The target was a carrier domain-containing protein from Alphaproteobacteria.

Target sequence: MALTEALLIQNIREFSGFDGEPTIDTPLFSSGALDSVAMLDLIAFIEKATGIEIRADEVTLDNFDTAERILRFAGERVA

Starting nanobody sequence: QVQLVESGGGLVQAGGSLRLSCAASGRTLSRNDVGWYRQAPGKQRELVAAINALDITDYGDFVKGRFTISRGNAKNTVYLQMNSLSVEDTAVYYCAATRKFLFGIEGYSDGGMDYWGQGTQVTVSS

Predicted starting complex, target first:
Amino acid sequence: MALTEALLIQNIREFSGFDGEPTIDTPLFSSGALDSVAMLDLIAFIEKATGIEIRADEVTLDNFDTAERILRFAGERVA
Amino acid sequence: QVQLVESGGGLVQAGGSLRLSCAASGRTLSRNDVGWYRQAPGKQRELVAAINALDITDYGDFVKGRFTISRGNAKNTVYLQMNSLSVEDTAVYYCAATRKFLFGIEGYSDGGMDYWGQGTQVTVSS
């Protein structure tokens, strides 16, 4: 299974209970919109969709605070 | 409502060790970011150590490797092991937790904690 923008944004909206339509640039965690439960579930979703193993020290603002950053991070590791 | 209860404080001689415990009543802390804070008389409360929901730890600069934060096997407990204590470590130590995901020590400085304990006194004598 591949991780696409549409699939990721749909997961963020449905899974997190996010109000409104998140865009690729919407701050997710720094805004408080998603919490620690959402982070754990998002990691599991990404790993299932891509087959990568996400290390805890890779979970940073630069890699995870927007859908765009998540897609870039995952794309770099899927190789 | 989550209540946090600190224990393990007391009087200890300089160079000694104490282990503080933070327990949540009736709830787990496994999906929470947890921090230990301290406040000495006349000073602002400062972060001592933190552990996020992914078990990444961070420490205040003054800790210098002397303290270790960890989660207990029970899902409702977090510990602070304090070694090589000095008089400057004398303070009330507080446990705090949040459901927010915080990315590092700067987040713990800027982020609001949702739950606070009442504190436990640590006194280090020379």

All structures and changes in binding described here were computed predictions, not laboratory measurements.

## Trial 1: Ile105Lys

Following Ile105Lys in CDR3, predicted binding was essentially unaltered. Neither isoleucine nor lysine made steady contact with the target, which probably explains why a charge could replace a hydrophobic side chain here. The starting design remained the parent sequence.

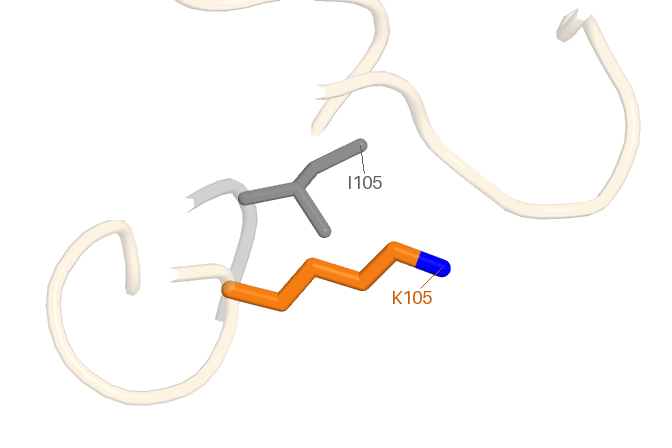
Ile105Lys is shown with the old side chain gray and the new one orange; target residues, blue in other close-ups, are too distant to appear. Only one of the repeated predictions is pictured each time, with dashes for its possible hydrogen bonds; some don't hold up in repeat predictions, and the text doesn't count them.

## Trial 2: Ala53Val

Ala53Val in CDR2 was strongly favorable for predicted binding. Alanine had only grazed target Ser36 and Leu40, whereas valine packed against both. Its two extra methyl groups probably filled a gap beside the hydrophobic leucine. This variant became the parent sequence.

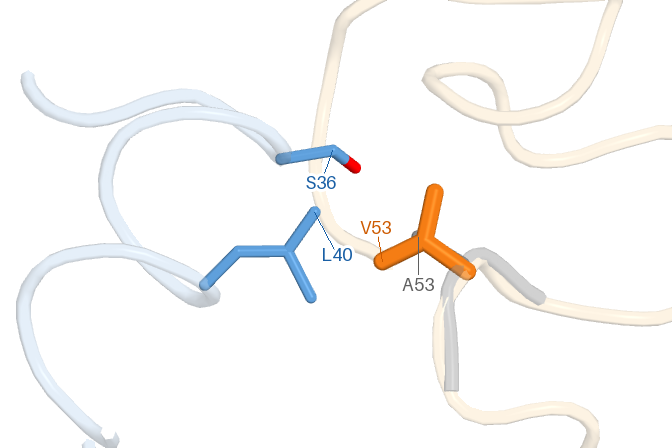
Ala53Val is shown with target Ser36 and Leu40.

## Trial 3: Ile56Lys and Phe101Leu

The binder bearing Ile56Lys and Phe101Leu was predicted to engage the target far less tightly than the parent sequence. In CDR2, Ile56 had rested against target Ala56 and Asp57. In CDR3, Phe101 had packed against target Ser36, Met39 and Val59, with a backbone hydrogen bond to Ser36. The variant could not be placed reliably and was dropped, and this trial alone could not assign blame to either edit.

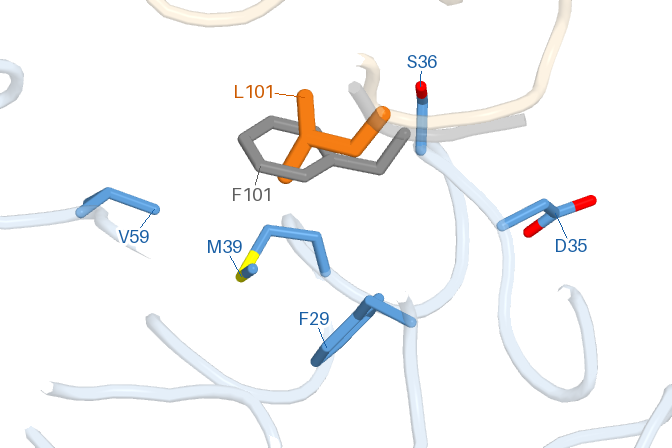
Phe101Leu is shown with target residues including Ser36, Met39 and Val59.

## Trial 4: Phe101Leu

Following Phe101Leu alone, predicted binding fell sharply, and no dependable complex emerged. This edit was therefore sufficient for a large loss. Leucine is hydrophobic, but it probably could not cover target Met39 and Val59 as the broad phenyl ring had.

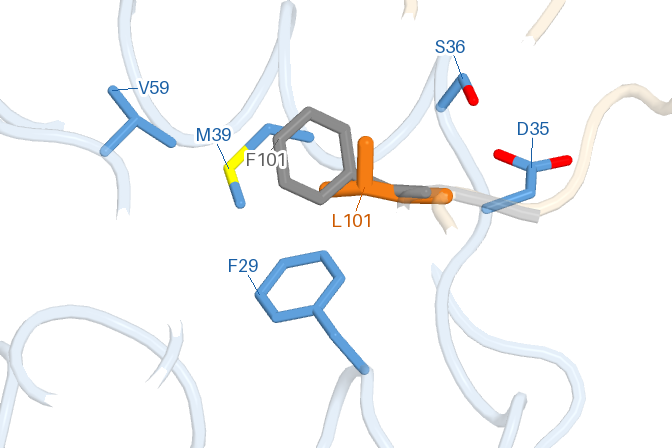
Phe101Leu is shown near target Phe29, Asp35, Ser36, Met39 and Val59.

## Trial 5: Phe103Leu

Phe103Leu in CDR3 was highly unfavorable for modelled binding. The ring had nestled among target Phe29, Met39, Val59, Thr60, Leu61, Phe64 and Asp65, whereas the variant's position was uncertain. This largely hydrophobic patch contains aromatic rings of its own and seemed to need more than leucine's smaller, aliphatic surface. Phe103 was retained.

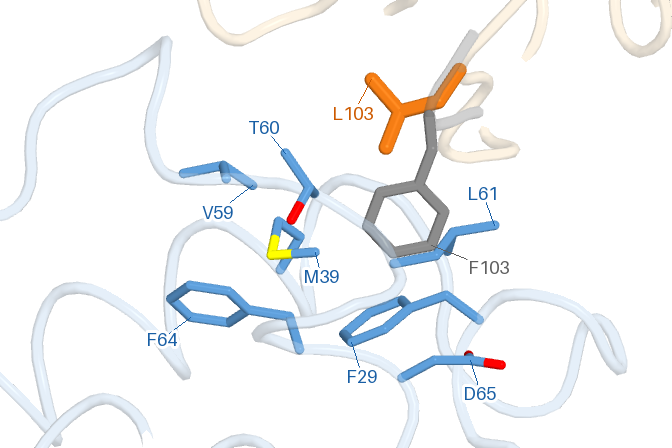
Phe103Leu is shown with target residues including Phe29, Met39, Leu61 and Phe64.

## Trial 6: Leu54Ala

With Leu54Ala in CDR2, the binder was expected to hold the target much less tightly than the parent sequence. Leucine had lain against target Ile43 and Val59, and the alanine variant had no reliable binding geometry. A lone methyl group was probably too short to reach these hydrophobic partners, so leucine stayed.

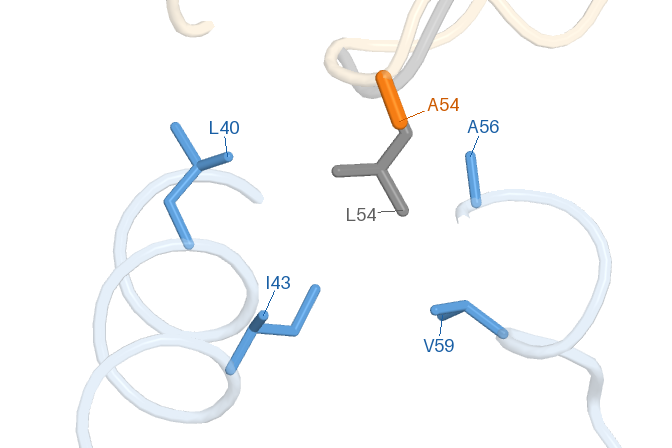
Leu54Ala, overlaid on the parent sequence's pose, is shown with target Leu40, Ile43, Ala56 and Val59.

## Trial 7: Phe101Thr

Following Phe101Thr, computed binding was greatly reduced, and the edit was discarded. No trustworthy arrangement replaced the ring's contacts with target Ser36, Met39 and Val59. Threonine is short and partly polar, and likely left much of that surface uncovered.

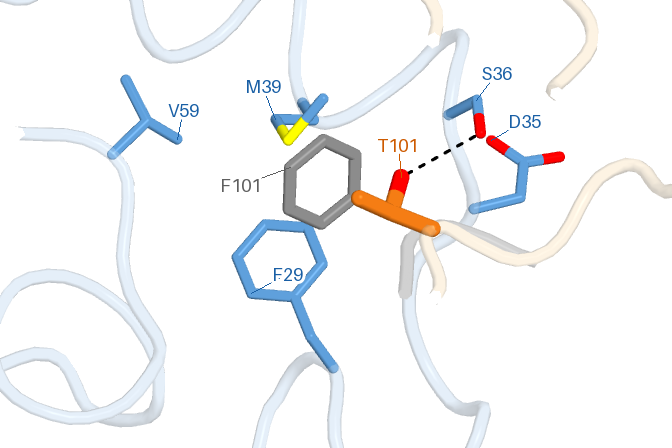
Phe101Thr is shown with target residues including Ser36, Met39 and Val59.

## Trial 8: Phe101Asn

The predicted effect of Phe101Asn was also very unfavorable. The variant could not be positioned with confidence and was set aside. A small polar amide was presumably a poor substitute for a phenyl ring against target Met39 and Val59.

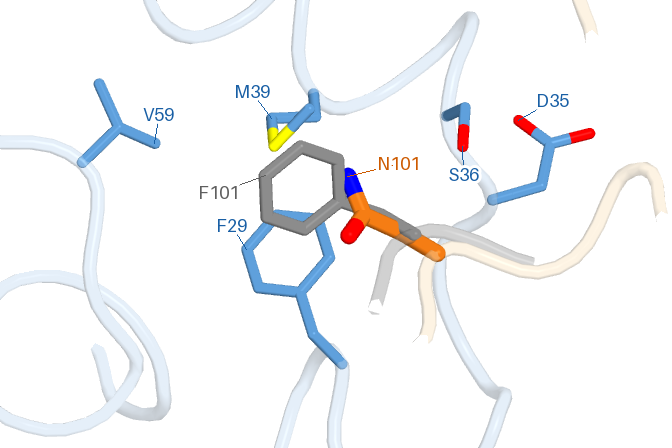
Phe101Asn is shown near target Phe29, Asp35, Ser36, Met39 and Val59.

## Trial 9: Asp33Tyr

The binder bearing Asp33Tyr in CDR1 was predicted to bind about as tightly as the parent sequence. Aspartate had formed a hydrogen bond to target Ser36, while tyrosine made no lasting contact. The backbone hydrogen bond from binder Phe101 to that serine also disappeared, suggesting that neither bond was essential. The edit was not kept.

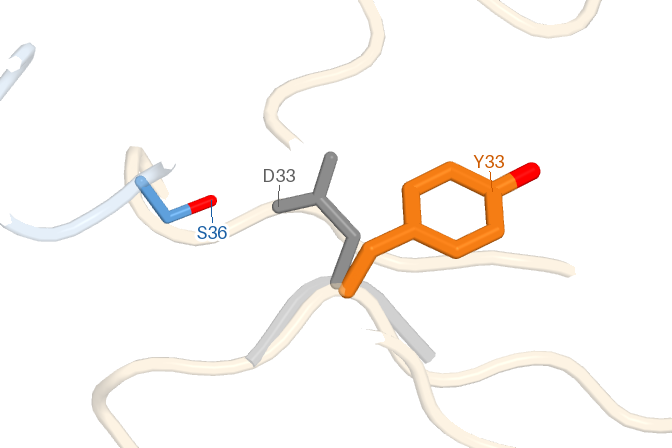
Asp33Tyr is shown with target Ser36.

## Trial 10: Asp33His and Phe101Ile

Following Asp33His and Phe101Ile, predicted binding dropped steeply, and neither edit was kept. Both original residues had contacted target Ser36, and Phe101 had also covered target Met39 and Val59. The variant gave no credible complex. Earlier trials made loss of the phenyl ring the likelier cause, although neither edit was tested alone.

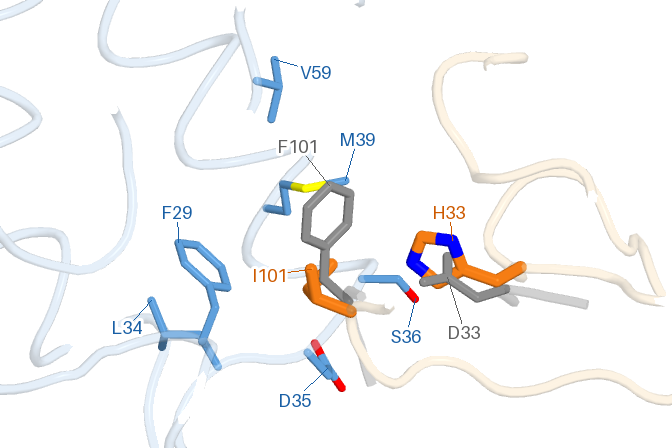
Asp33His and Phe101Ile are shown with target residues including Ser36, Met39 and Val59.

## Trial 11: Lys100Leu and Phe101His

Together, Lys100Leu and Phe101His in CDR3 were strongly unfavorable for computed binding. Lys100 had made a backbone hydrogen bond to target Ser36, next to the packing of Phe101, but the variant's contacts could not be established. Histidine's smaller, more polar ring may have suited target Met39 and Val59 poorly, though the two effects could not be separated. The parent sequence stood.

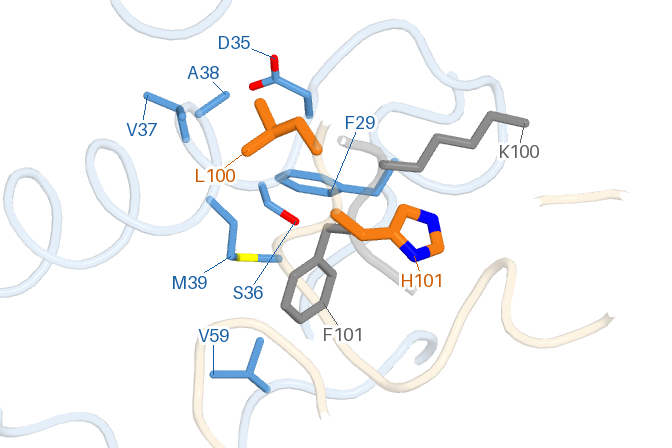
Lys100Leu and Phe101His, overlaid on the parent sequence's pose, are shown with target residues including Ser36, Val37, Met39 and Val59.

## Trial 12: Asp33Lys

The binder bearing Asp33Lys was predicted to engage the target far more weakly than the parent sequence. It had no dependable placement and was dropped. Losing the hydrogen bond to target Ser36 could not fully explain this, because tyrosine had lost it harmlessly. Reversing the charge was a plausible cause, though the contacts identified no repelling partner.

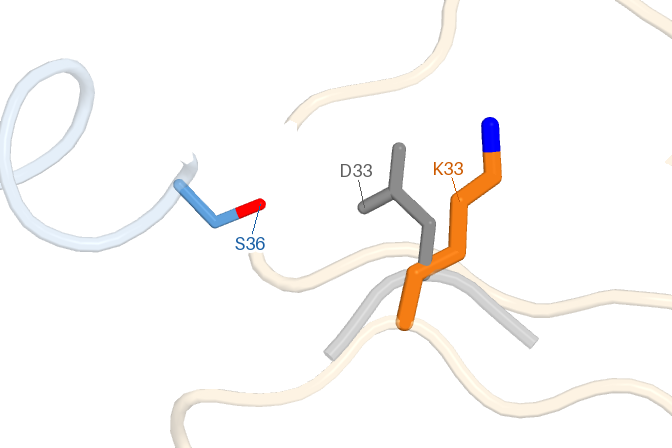
Asp33Lys is shown with target Ser36.

## Trial 13: Ile56Trp

Following Ile56Trp, predicted binding was enhanced. Tryptophan only brushed target Ala56 and Asp57, where isoleucine had packed, but binder Leu54 gained contact with target Ala56. The benefit may therefore have come from a shift in how CDR2 sat, more than from burial of the larger ring. This variant became the parent sequence.

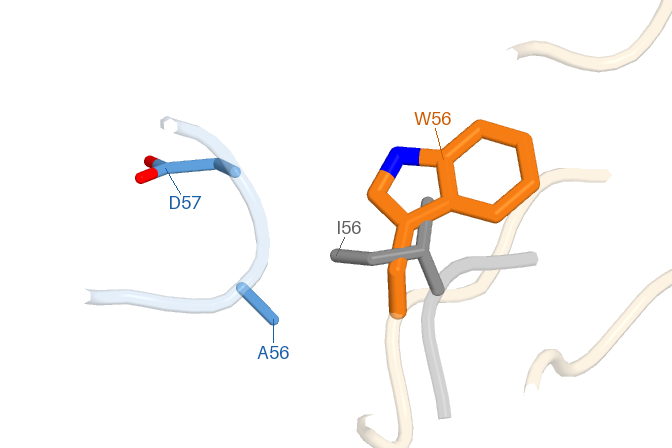
Binder Ile56Trp is shown with target Ala56 and Asp57.

## Trial 14: Arg31Val

Arg31Val in CDR1 was roughly neutral for modelled binding. Valine preserved arginine's packing against target Val37 and added a backbone hydrogen bond to target Ser36. Either side chain offers nonpolar carbons for such packing, so the positive charge seemed unnecessary. The edit was not carried forward.

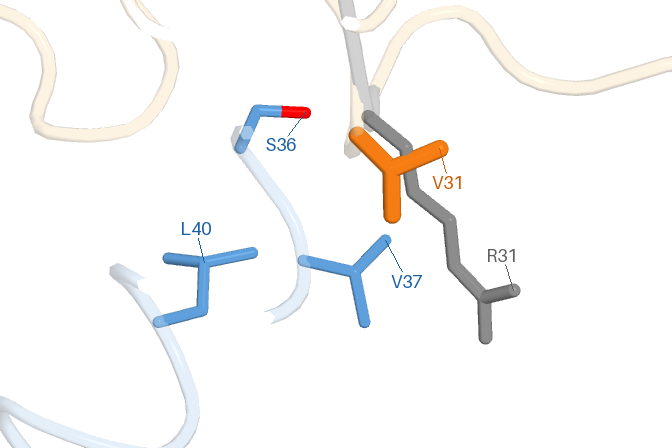
Arg31Val is shown with target Ser36, Val37 and Leu40.

## Trial 15: Phe101Leu

The binder bearing Phe101Leu, now alongside Trp56, was expected to bind far less tightly than the parent sequence. Packing against target Ser36, Met39 and Val59 again gave way to an uncertain complex. The gain in CDR2 apparently could not compensate for the missing ring, and Phe101 stayed.

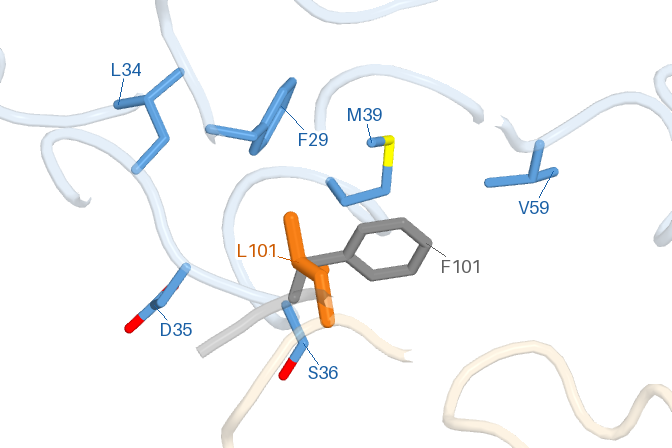
Phe101Leu is shown with target residues including Leu34, Ser36, Met39 and Val59.

## Trial 16: Asn32Leu and Gly112Asn

Following Asn32Leu in CDR1 and Gly112Asn in CDR3, predicted binding improved. Leu32 lightly touched target Ser36, whereas asparagine had made no steady contact. Binder position 112 had no stable target partner before or after. These contacts did little to explain the gain, and neither edit could be credited alone. Both entered the parent sequence.

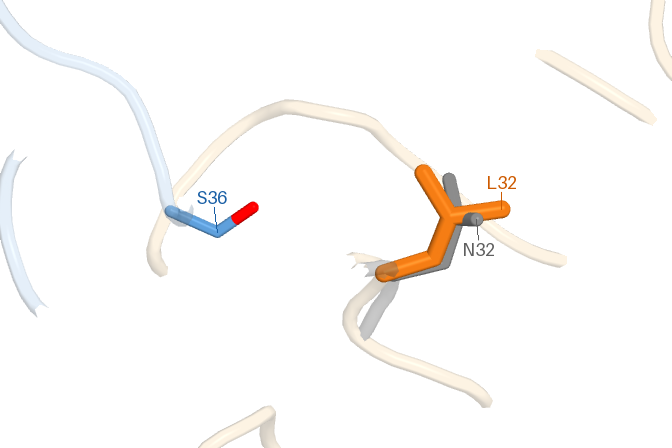
Asn32Leu is shown with target Ser36.

## Trial 17: Trp56Val and Asp58Asn

The combined effect of Trp56Val and Asp58Asn in CDR2 was about neutral for predicted binding. Valine packed against target Ala56, which tryptophan had only skimmed, while binder Leu54 lost its contact there. One contact may have offset the other. Binder position 58 made no steady contact in either form, and neither edit was kept.

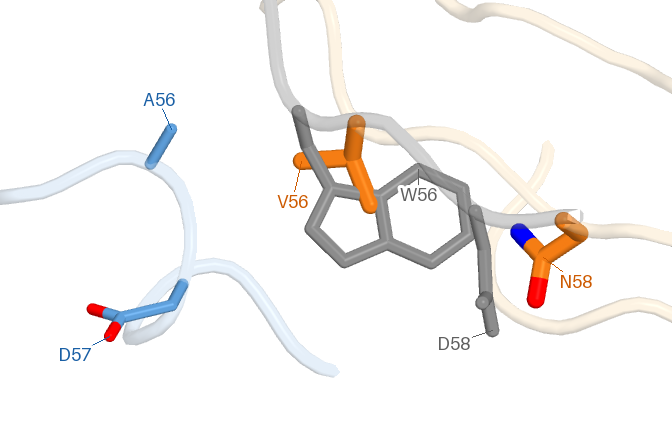
Binder Trp56Val and Asp58Asn are shown with target Ala56 and Asp57.

## The resulting design

The best design carried Asn32Leu, Ala53Val, Ile56Trp and Gly112Asn. Its interface was modelled with confidence, and its predicted binding was far better than that of the starting design.

Final sequence: QVQLVESGGGLVQAGGSLRLSCAASGRTLSRLDVGWYRQAPGKQRELVAAINVLDWTDYGDFVKGRFTISRGNAKNTVYLQMNSLSVEDTAVYYCAATRKFLFGIEGYSDGNMDYWGQGTQVTVSS

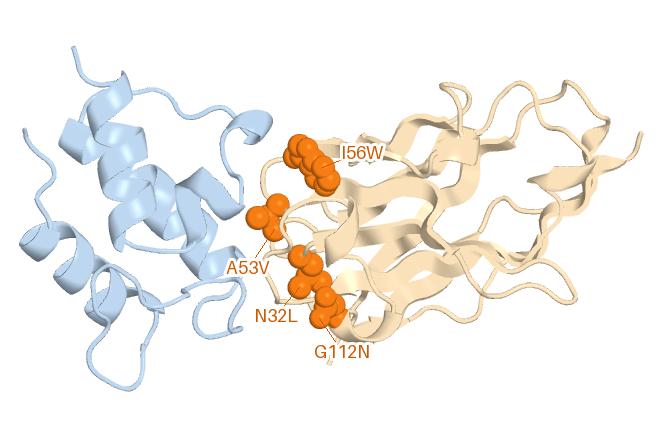
The final complex is shown with the target pale blue, the binder pale orange and the side chains that differ from the start as orange spheres.

The predictions favored a hydrophobic interface built on two CDR3 phenylalanines: Phe101 against target Ser36, Met39 and Val59, and Phe103 in the patch around target Phe29, Leu61 and Phe64. In CDR2 they favored aliphatic side chains large enough to reach their partners, with Val53 against target Ser36 and Leu40, and Leu54 against target Ile43, Ala56 and Val59. Binder Arg99, which was never varied, added a salt bridge to target Asp35 and backbone hydrogen bonds to target Ser36.

Other binder positions were more permissive. Position 31 accepted arginine or valine, and position 56 favored tryptophan over isoleucine, although valine paired with Asn58 did about as well. The predictions argued against lysine at binder position 33, alanine at 53 or 54, leucine at 103, and every smaller or more polar replacement tried for Phe101.